The target is an archaeal protein of the DUF424 family, or possibly one domain of it, and the binder is a nanobody.

Target sequence: MSKQKEMYIKEHNLDSGLMVAVCDTELVGKCFVDGELKLEITEGFYKGEEVTEREVIASLKLATIANLVGKRAIKCAVDNNFIADANVIFVDGVPHAQMVKF

Starting nanobody: QVQLVESGGGLVQAGGSLTLSCVASGRTSSINIAGWFRQAPGKEREFVAAIYRNGGSTNYADSVKGRFTISRDDAKNTVYLQMNSLKPEETAVYYCAAIPPNPDPSGGNPFQYWGQGTQVTVSS

Backbone model:
């Protein structure tokens, strides 16, 4: 079953650095709304390679910015100190965070 | 859509202090990270500071660490930059900026909401 292993990762090379999008695989194509906040998990932004936690960590170490959505993606980022628990928000019960490094 | 409006710029002597304000309006709940950039005459725009909406974590450029403080007031939808011990080389237009929840990767920069800027002039 795809959800037991997998996150998607997609790397976007910007002039300002590396933008990394990570989501739990089952979330691709979904849209979550909480008040005025709308979180769209588009294929174009999130659906890259299916990856393990190890590969997510490697990519996040290089990232200038990351978008993270889903329980597995967020747990990976928090456990490895890329973001703090306090930085996590919930959109329709789905955990989300952004990370920046300058 | 989100609009960002800066204020608080002006003329200050070296060693002085200023507080910049950035008021956000529109779909402000869509802003997860806000920050400040600056652009001196003839130079590229450079990062100054950023603040997370949740948890209040902050990032600073090395050149301003210990002198500048970024903060926010949720009730006013306002982000502040307290600038202390200002130097003449910090004369620049200061821009408020924010990262949308779904940044467009084709844009070249994750900060995709921008204010019009406020001039800060530090005289020697």
């Amino acid at each position: 079953m795809s959800k037991q292993k997998e996150m998607y990762i997609k790397e976007h090379n910007l002039d300002s650095g590396l933008m990394v999008a990570v989501c739990d695989t089952e979330l691709v194509g979904k849209c979550f709304v909480d008040g005025e906040l709308k979180l769209e998990i588009t294929e174009g932004f999130y659906k890259g390679e299916e990856v393990t936690e190890r590969e997510v960590i490697a990519s996040l170490k290089l990232a200038t910015i990351a978008n993270l959505v889903g329980k597995r993606a967020i747990k990976c980022a928090v456990d490895n100190n890329f973001i703090a628990d306090a930085n996590v928000i919930f959109v329709d019960g789905v955990p989300h965070a952004q990370m920046v490094k300058f | 859509q989100v609009q960002l409006v800066e204020s608080g710029g002006g003329l200050v002597q070296a060693g002085g202090s200023l507080t910049l304000s950035c008021v956000a309006s529109g779909r402000t709940s869509s802003i997860n990270i806000a920050g400040w950039f600056r652009q001196a005459p003839g130079k590229e725009r450079e990062f100054v500071a950023a603040i997370y909406r949740n948890g209040g974590s902050t990032n600073y450029a090395d050149s301003v660490k210990g002198r500048f403080t970024i903060s926010r007031d949720d009730a006013k939808n306002t982000v502040y930059l307290q600038m202390n011990s200002l130097k003449p080389e910090e004369t620049a237009v200061y821009y408020c900026a924010a990262i949308p929840p779904n940044p467009d990767p084709s844009g070249g920069n994750p900060f995709q909401y921008w204010g019009q800027g406020t001039q800060v002039t530090v005289s020697s």

The site is largely made of strands, with flanking loops and helices. The nanobody's CDR3 reaches target H12, M19, L37, F45 and I65, while CDR1 and CDR2 meet target N87, H96, Q98 and V100. Numbering runs sequentially along each chain, without an antibody scheme.

Every structure and outcome here is computed, and none is measured in an assay. Each mutant carries replacements in the binder and is compared with the template, the best design so far.

Q: Binder P105, in CDR3, rests against target H12 and F45. What does P105S do?

A: It is expected to hurt. Serine keeps both neighbours, but binder I99 leaves target I65 and binder P101 loses its backbone hydrogen bond to target N67. Proline may help hold the loop in shape.

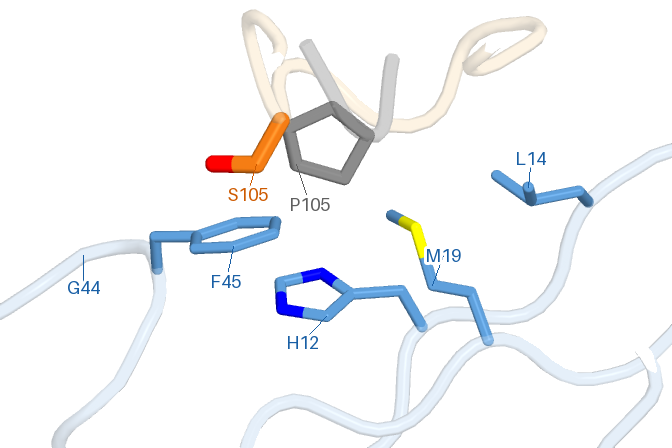
P105S near target H12, M19 and F45, with the old side chain gray, the new one orange and target residues blue. These views use one predicted model apiece and draw its polar contacts as dashes; the text follows the consensus of the predictions, so the two can differ.

Q: In CDR1, I33 touches target Q98 and V100. In CDR3, P101 touches target L37 and bonds through its backbone to N67. What about I33P with P101S?

A: The prediction is essentially unchanged, and the template stays. P33 keeps only target V100, and S101 keeps only the bond. New contacts from CDR1 to target L37 and K38 may offset the losses.

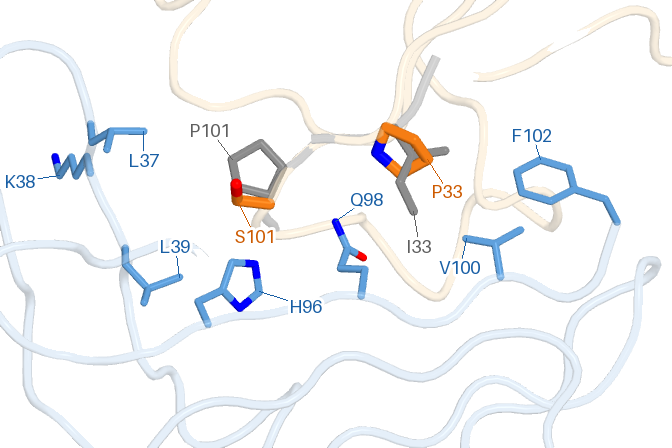
I33P and P101S with target L37, H96, Q98 and V100.

Q: Y52, in CDR2, lies against target N87, M99 and V100, bonding to the V100 backbone. What if Y52L joins P105E, beside target H12 and F45?

A: This mutant is expected to hurt badly. It cannot be placed reliably on the target, so there are no contacts to read. Losing tyrosine's hydroxyl or bringing a charge near target F45 could each be costly.

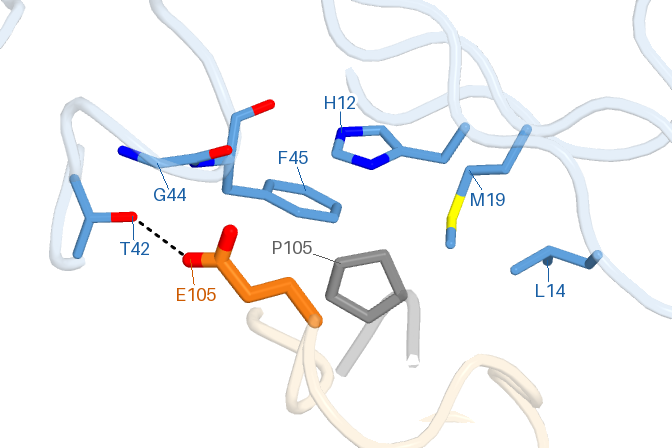
P105E with target H12, M19 and F45.

Q: P103, in CDR3, sits against target M19 and F45. How does P103F fare?

A: It is expected to help, and this mutant becomes the template. The backbone of F103 bonds to target N67, which proline, lacking an amide hydrogen, could not do as a donor. Binder A50 gains target F102, R53 gains target I89, and Y52 bonds to the target Q98 backbone, although I33 loses contacts. The benefit may come from this wider resettling.

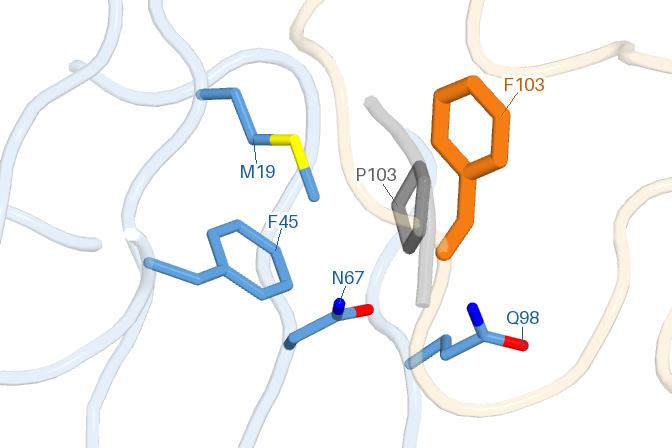
P103F with target M19, F45, N67 and Q98.

Q: In this template, S29 of CDR1 touches target E36, and P101 touches target I89. What comes of S29A with P101I?

A: The pair is expected to help, so both replacements are carried forward. A29 still touches target E36, while I101 reaches target L37, I89 and H96. A branched nonpolar side chain plausibly fills this patch better, though neither change is tested alone.

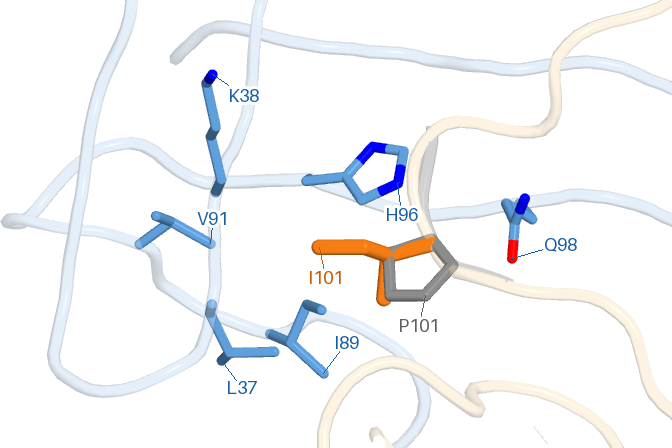
P101I with target L37, I89, V91 and H96.

Q: S57, in CDR2, hydrogen-bonds to target N87 through both side chain and backbone. What happens with S57L?

A: Leucine is expected to hurt, and the template stands. It touches target A86 but gives up the bonds to N87, and binder Y52 loses its bond to target Q98. Nonpolar contact seems a poor trade for a hydroxyl facing an asparagine.

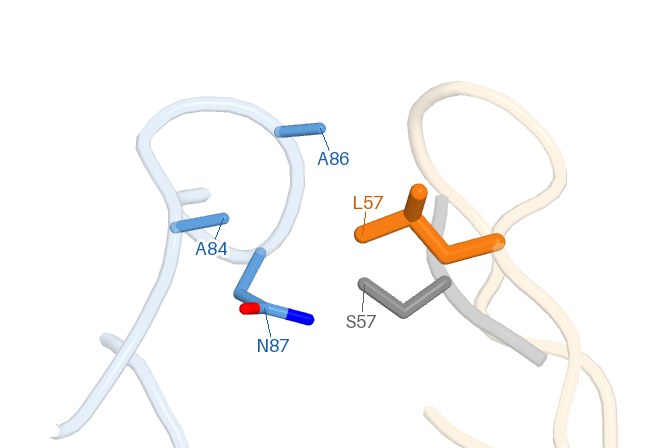
S57L with target A84, A86 and N87.

Q: Y52 now touches target N87 and bonds to the Q98 backbone, while P105 meets target H12, M19 and F45. What of Y52H with P105V?

A: Together they are expected to hurt. H52 keeps target N87 but loses the bond, and V105 trades target M19 for L14. Binder I101 also leaves target H96. The shorter ring or a looser loop could be responsible.

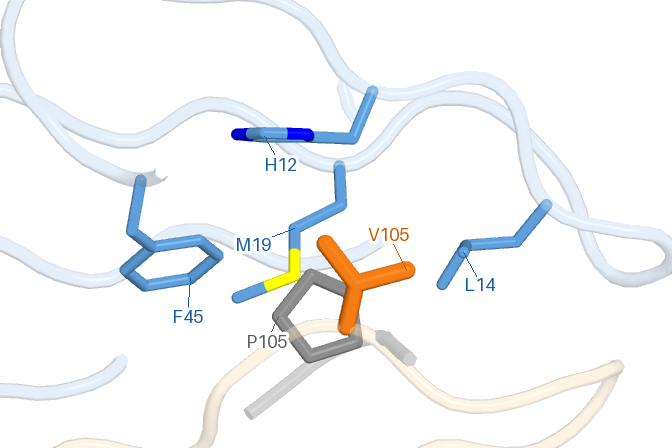
P105V with target H12, L14, M19 and F45.

Q: G56, in CDR2, grazes target A86 and N87, and G108, in CDR3, grazes target L14 and S16. How do G56D and G108L fare together?

A: They are expected to hurt severely. D56 finds no lasting partner, and L108 only brushes target L14. Nearby, binder Y52 and S57 lose hydrogen bonds. Glycine permits backbone angles that other residues resist, so either loop may be strained.

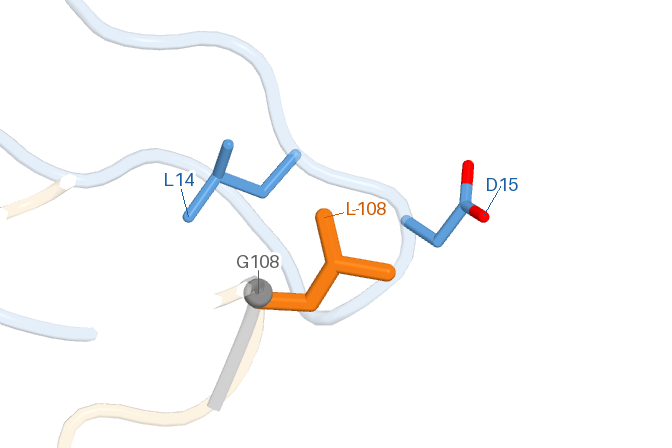
G108L with target L14 and D15.

Q: N102, in CDR3, touches target L39 and Y46 and hydrogen-bonds to E40, Y46 and H96. What does N102D do?

A: It is expected to make little difference, and the template is kept. Yet D102 merely skims target K38, and neighbouring CDR3 contacts disappear too. The contacts do not explain this tolerance, but it suggests that the asparagine's bonds are dispensable.

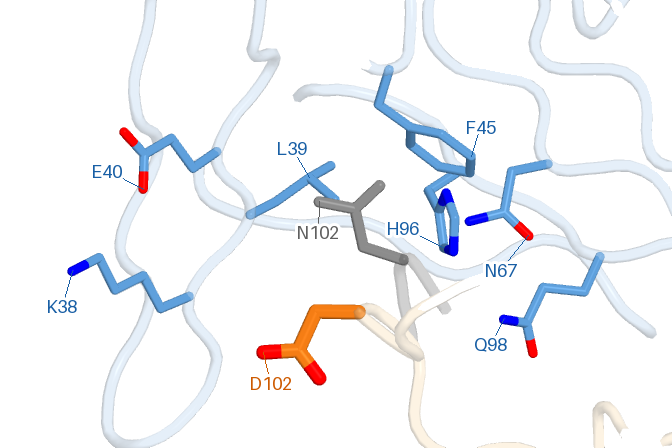
N102D with target K38, L39, E40 and H96.

Q: What if Y52L, facing target N87 and Q98, is paired with P105L, facing target H12, M19 and F45?

A: This combination is expected to hurt greatly. L52 touches target N87 but has no hydroxyl for Q98, and binder S57 loses its backbone bond to N87. L105 swaps target M19 for L14. A disturbed CDR2 is a plausible cause, though position 105 may share the blame.

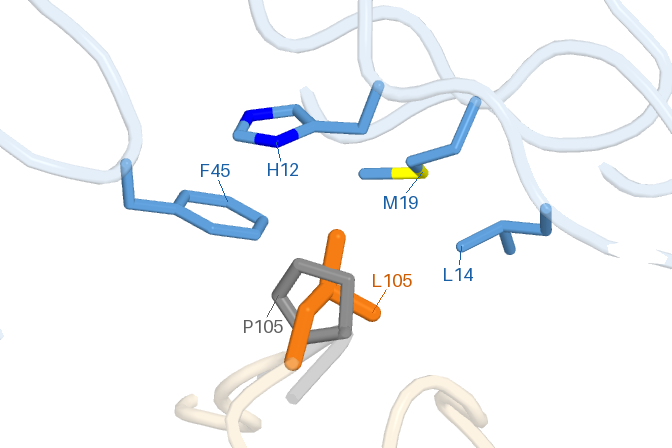
P105L with target H12, L14, M19 and F45.

Q: S57 bonds to target N87, and N102 to target E40, Y46 and H96. What follows from S57Q with N102I?

A: The mutant is expected to hurt considerably. Q57 retains a bond to target N87 but loses the backbone one, while I102 lies against target K38 and L39 without hydrogen bonds. Binder R53 leaves target I89. As with leucine, a longer residue at 57 may fit poorly, but the isoleucine's share is unknown.

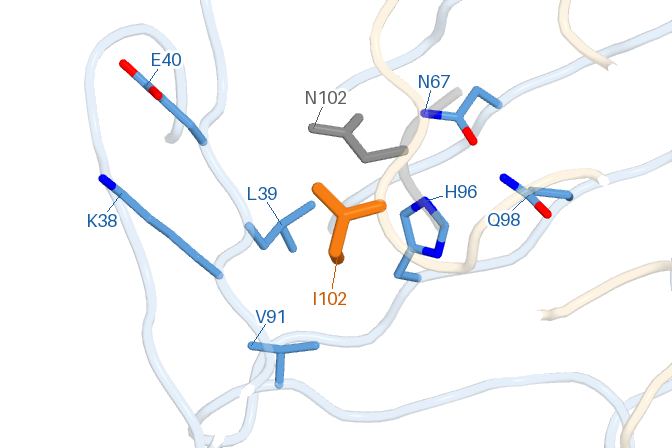
N102I with target K38, L39, E40 and H96.

Q: P105 meets target H12, M19 and F45, and G108 lightly touches target L14 and S16. What about P105Y with G108Y?

A: The expected effect is about neutral, so neither is adopted. Y105 exchanges its old partners for target L14, while Y108 touches target D15 and makes a backbone bond to S16. Gains at one position may cover losses at the other, and evidently this stretch can accommodate bulk.

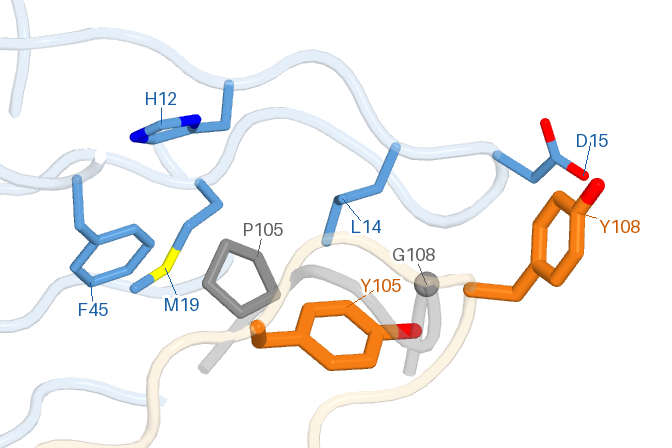
P105Y and G108Y with target H12, L14, D15 and F45.

Q: I33 now only skims target Q98, V100 and F102, and N59, in CDR2, rests on target F102. What do I33V and N59S do?

A: They are expected to hurt a great deal. V33 still skims target Q98 and V100, and S59 still touches target F102. Both side chains shrink, perhaps loosening the fit, but such modest contact changes hardly explain the size of the effect.

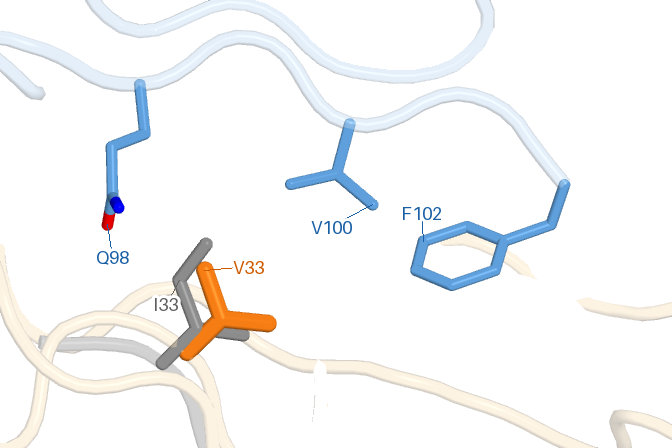
I33V with target Q98, V100 and F102.

Q: How does Y52H, by target N87 and Q98, fare with P105Q, by target H12, M19 and F45?

A: This pairing is expected to hurt. H52 keeps both partners here, including the bond. Q105 retains target F45 and bonds to the E40 backbone, but leaves H12 and M19. The new polar bond may not repay that lost contact.

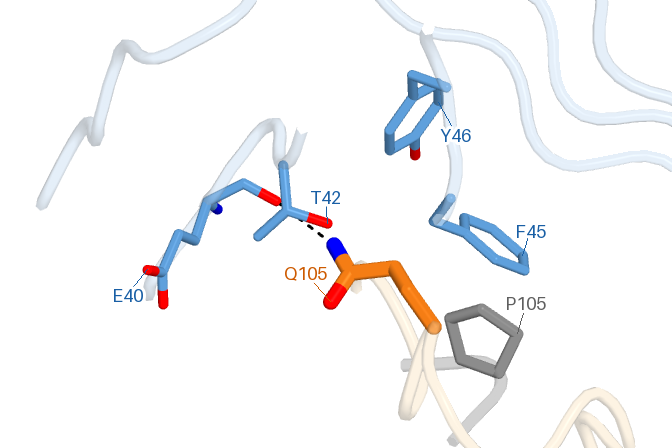
P105Q with target E40, F45 and Y46, the old binder laid onto the new pose.

Q: What if Y52H, again facing target N87 and Q98, comes with G108L, where glycine brushes target L14 and S16?

A: The two are expected to hurt heavily. H52 keeps its bond and L108 settles against target L14, but binder N32, N59 and P105 lose target Q98, F102 and H12, respectively. Preserving the bond at 52 is apparently not enough. Both mutants containing G108L fare very poorly, though it is never isolated.

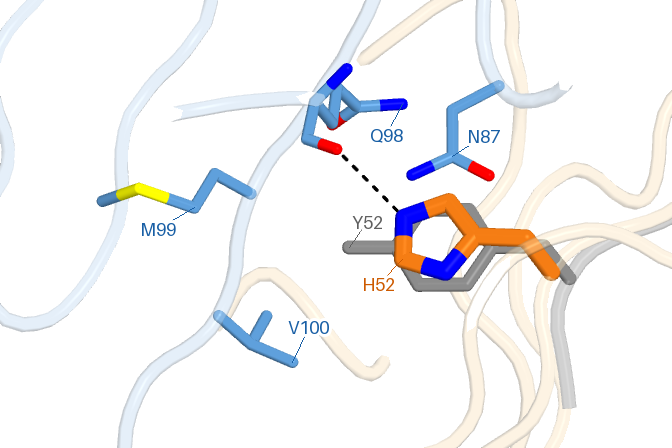
Y52H with target N87, Q98, M99 and V100.

Q: I33 makes only faint contact with target Q98, V100 and F102, while F103 touches target M19 and bonds to N67. What comes of I33W with F103P?

A: They are expected to help, making this mutant the template. W33 lies against target Q98, V100 and F102 and bonds to the Q98 backbone. The restored P103 meets target M19, F45 and N67. Tryptophan's broad ring and NH donor plausibly suit this surface, though the replacements cannot be separated. Phenylalanine's earlier advantage may have depended on its surroundings.

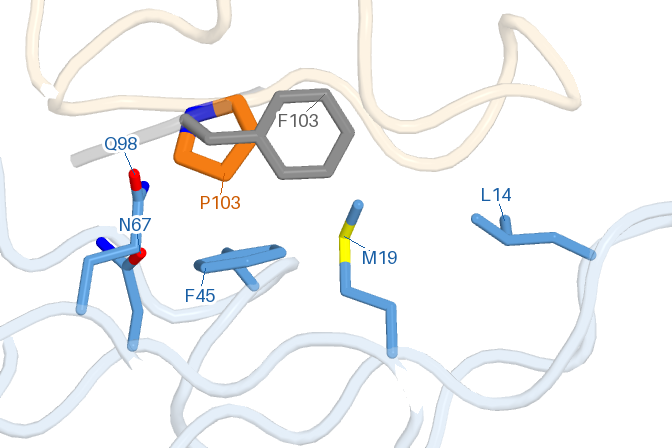
F103P with target M19, F45, N67 and Q98.

This mutant is the best overall, with a confidently modelled interface and a prediction far better than the start. Its net replacements are S29A, I33W and P101I.

Final nanobody: QVQLVESGGGLVQAGGSLTLSCVASGRTASINWAGWFRQAPGKEREFVAAIYRNGGSTNYADSVKGRFTISRDDAKNTVYLQMNSLKPEETAVYYCAAIPINPDPSGGNPFQYWGQGTQVTVSS

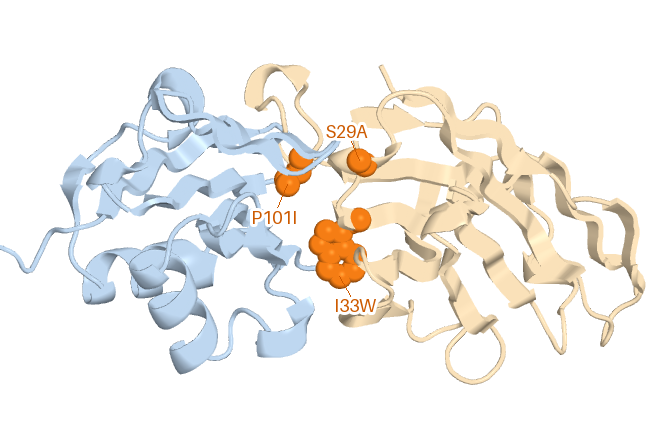
The final complex, with the target pale blue, the binder pale orange and side chains differing from the start as orange spheres.

So what does this target want? The predictions favor a large aromatic at binder position 33, covering target Q98, V100 and F102, and a branched nonpolar residue at 101, against target L37, L39 and H96. Both preferences are inferred from paired replacements. They also favor keeping Y52 and the small, polar S57 to hydrogen-bond around target N87 and Q98. Near target H12, M19 and F45, proline is the best-supported choice at binder 105, while 103 can take proline or phenylalanine depending on context. Binder 102 tolerates aspartate.

The predictions disfavor leucine at 57 and serine at 105, each tested alone. On the weaker evidence of pairs, they also argue against leucine or histidine at 52, aspartate at 56, leucine at 108, glutamine at 57 with isoleucine at 102, and shrinking 33 and 59 together.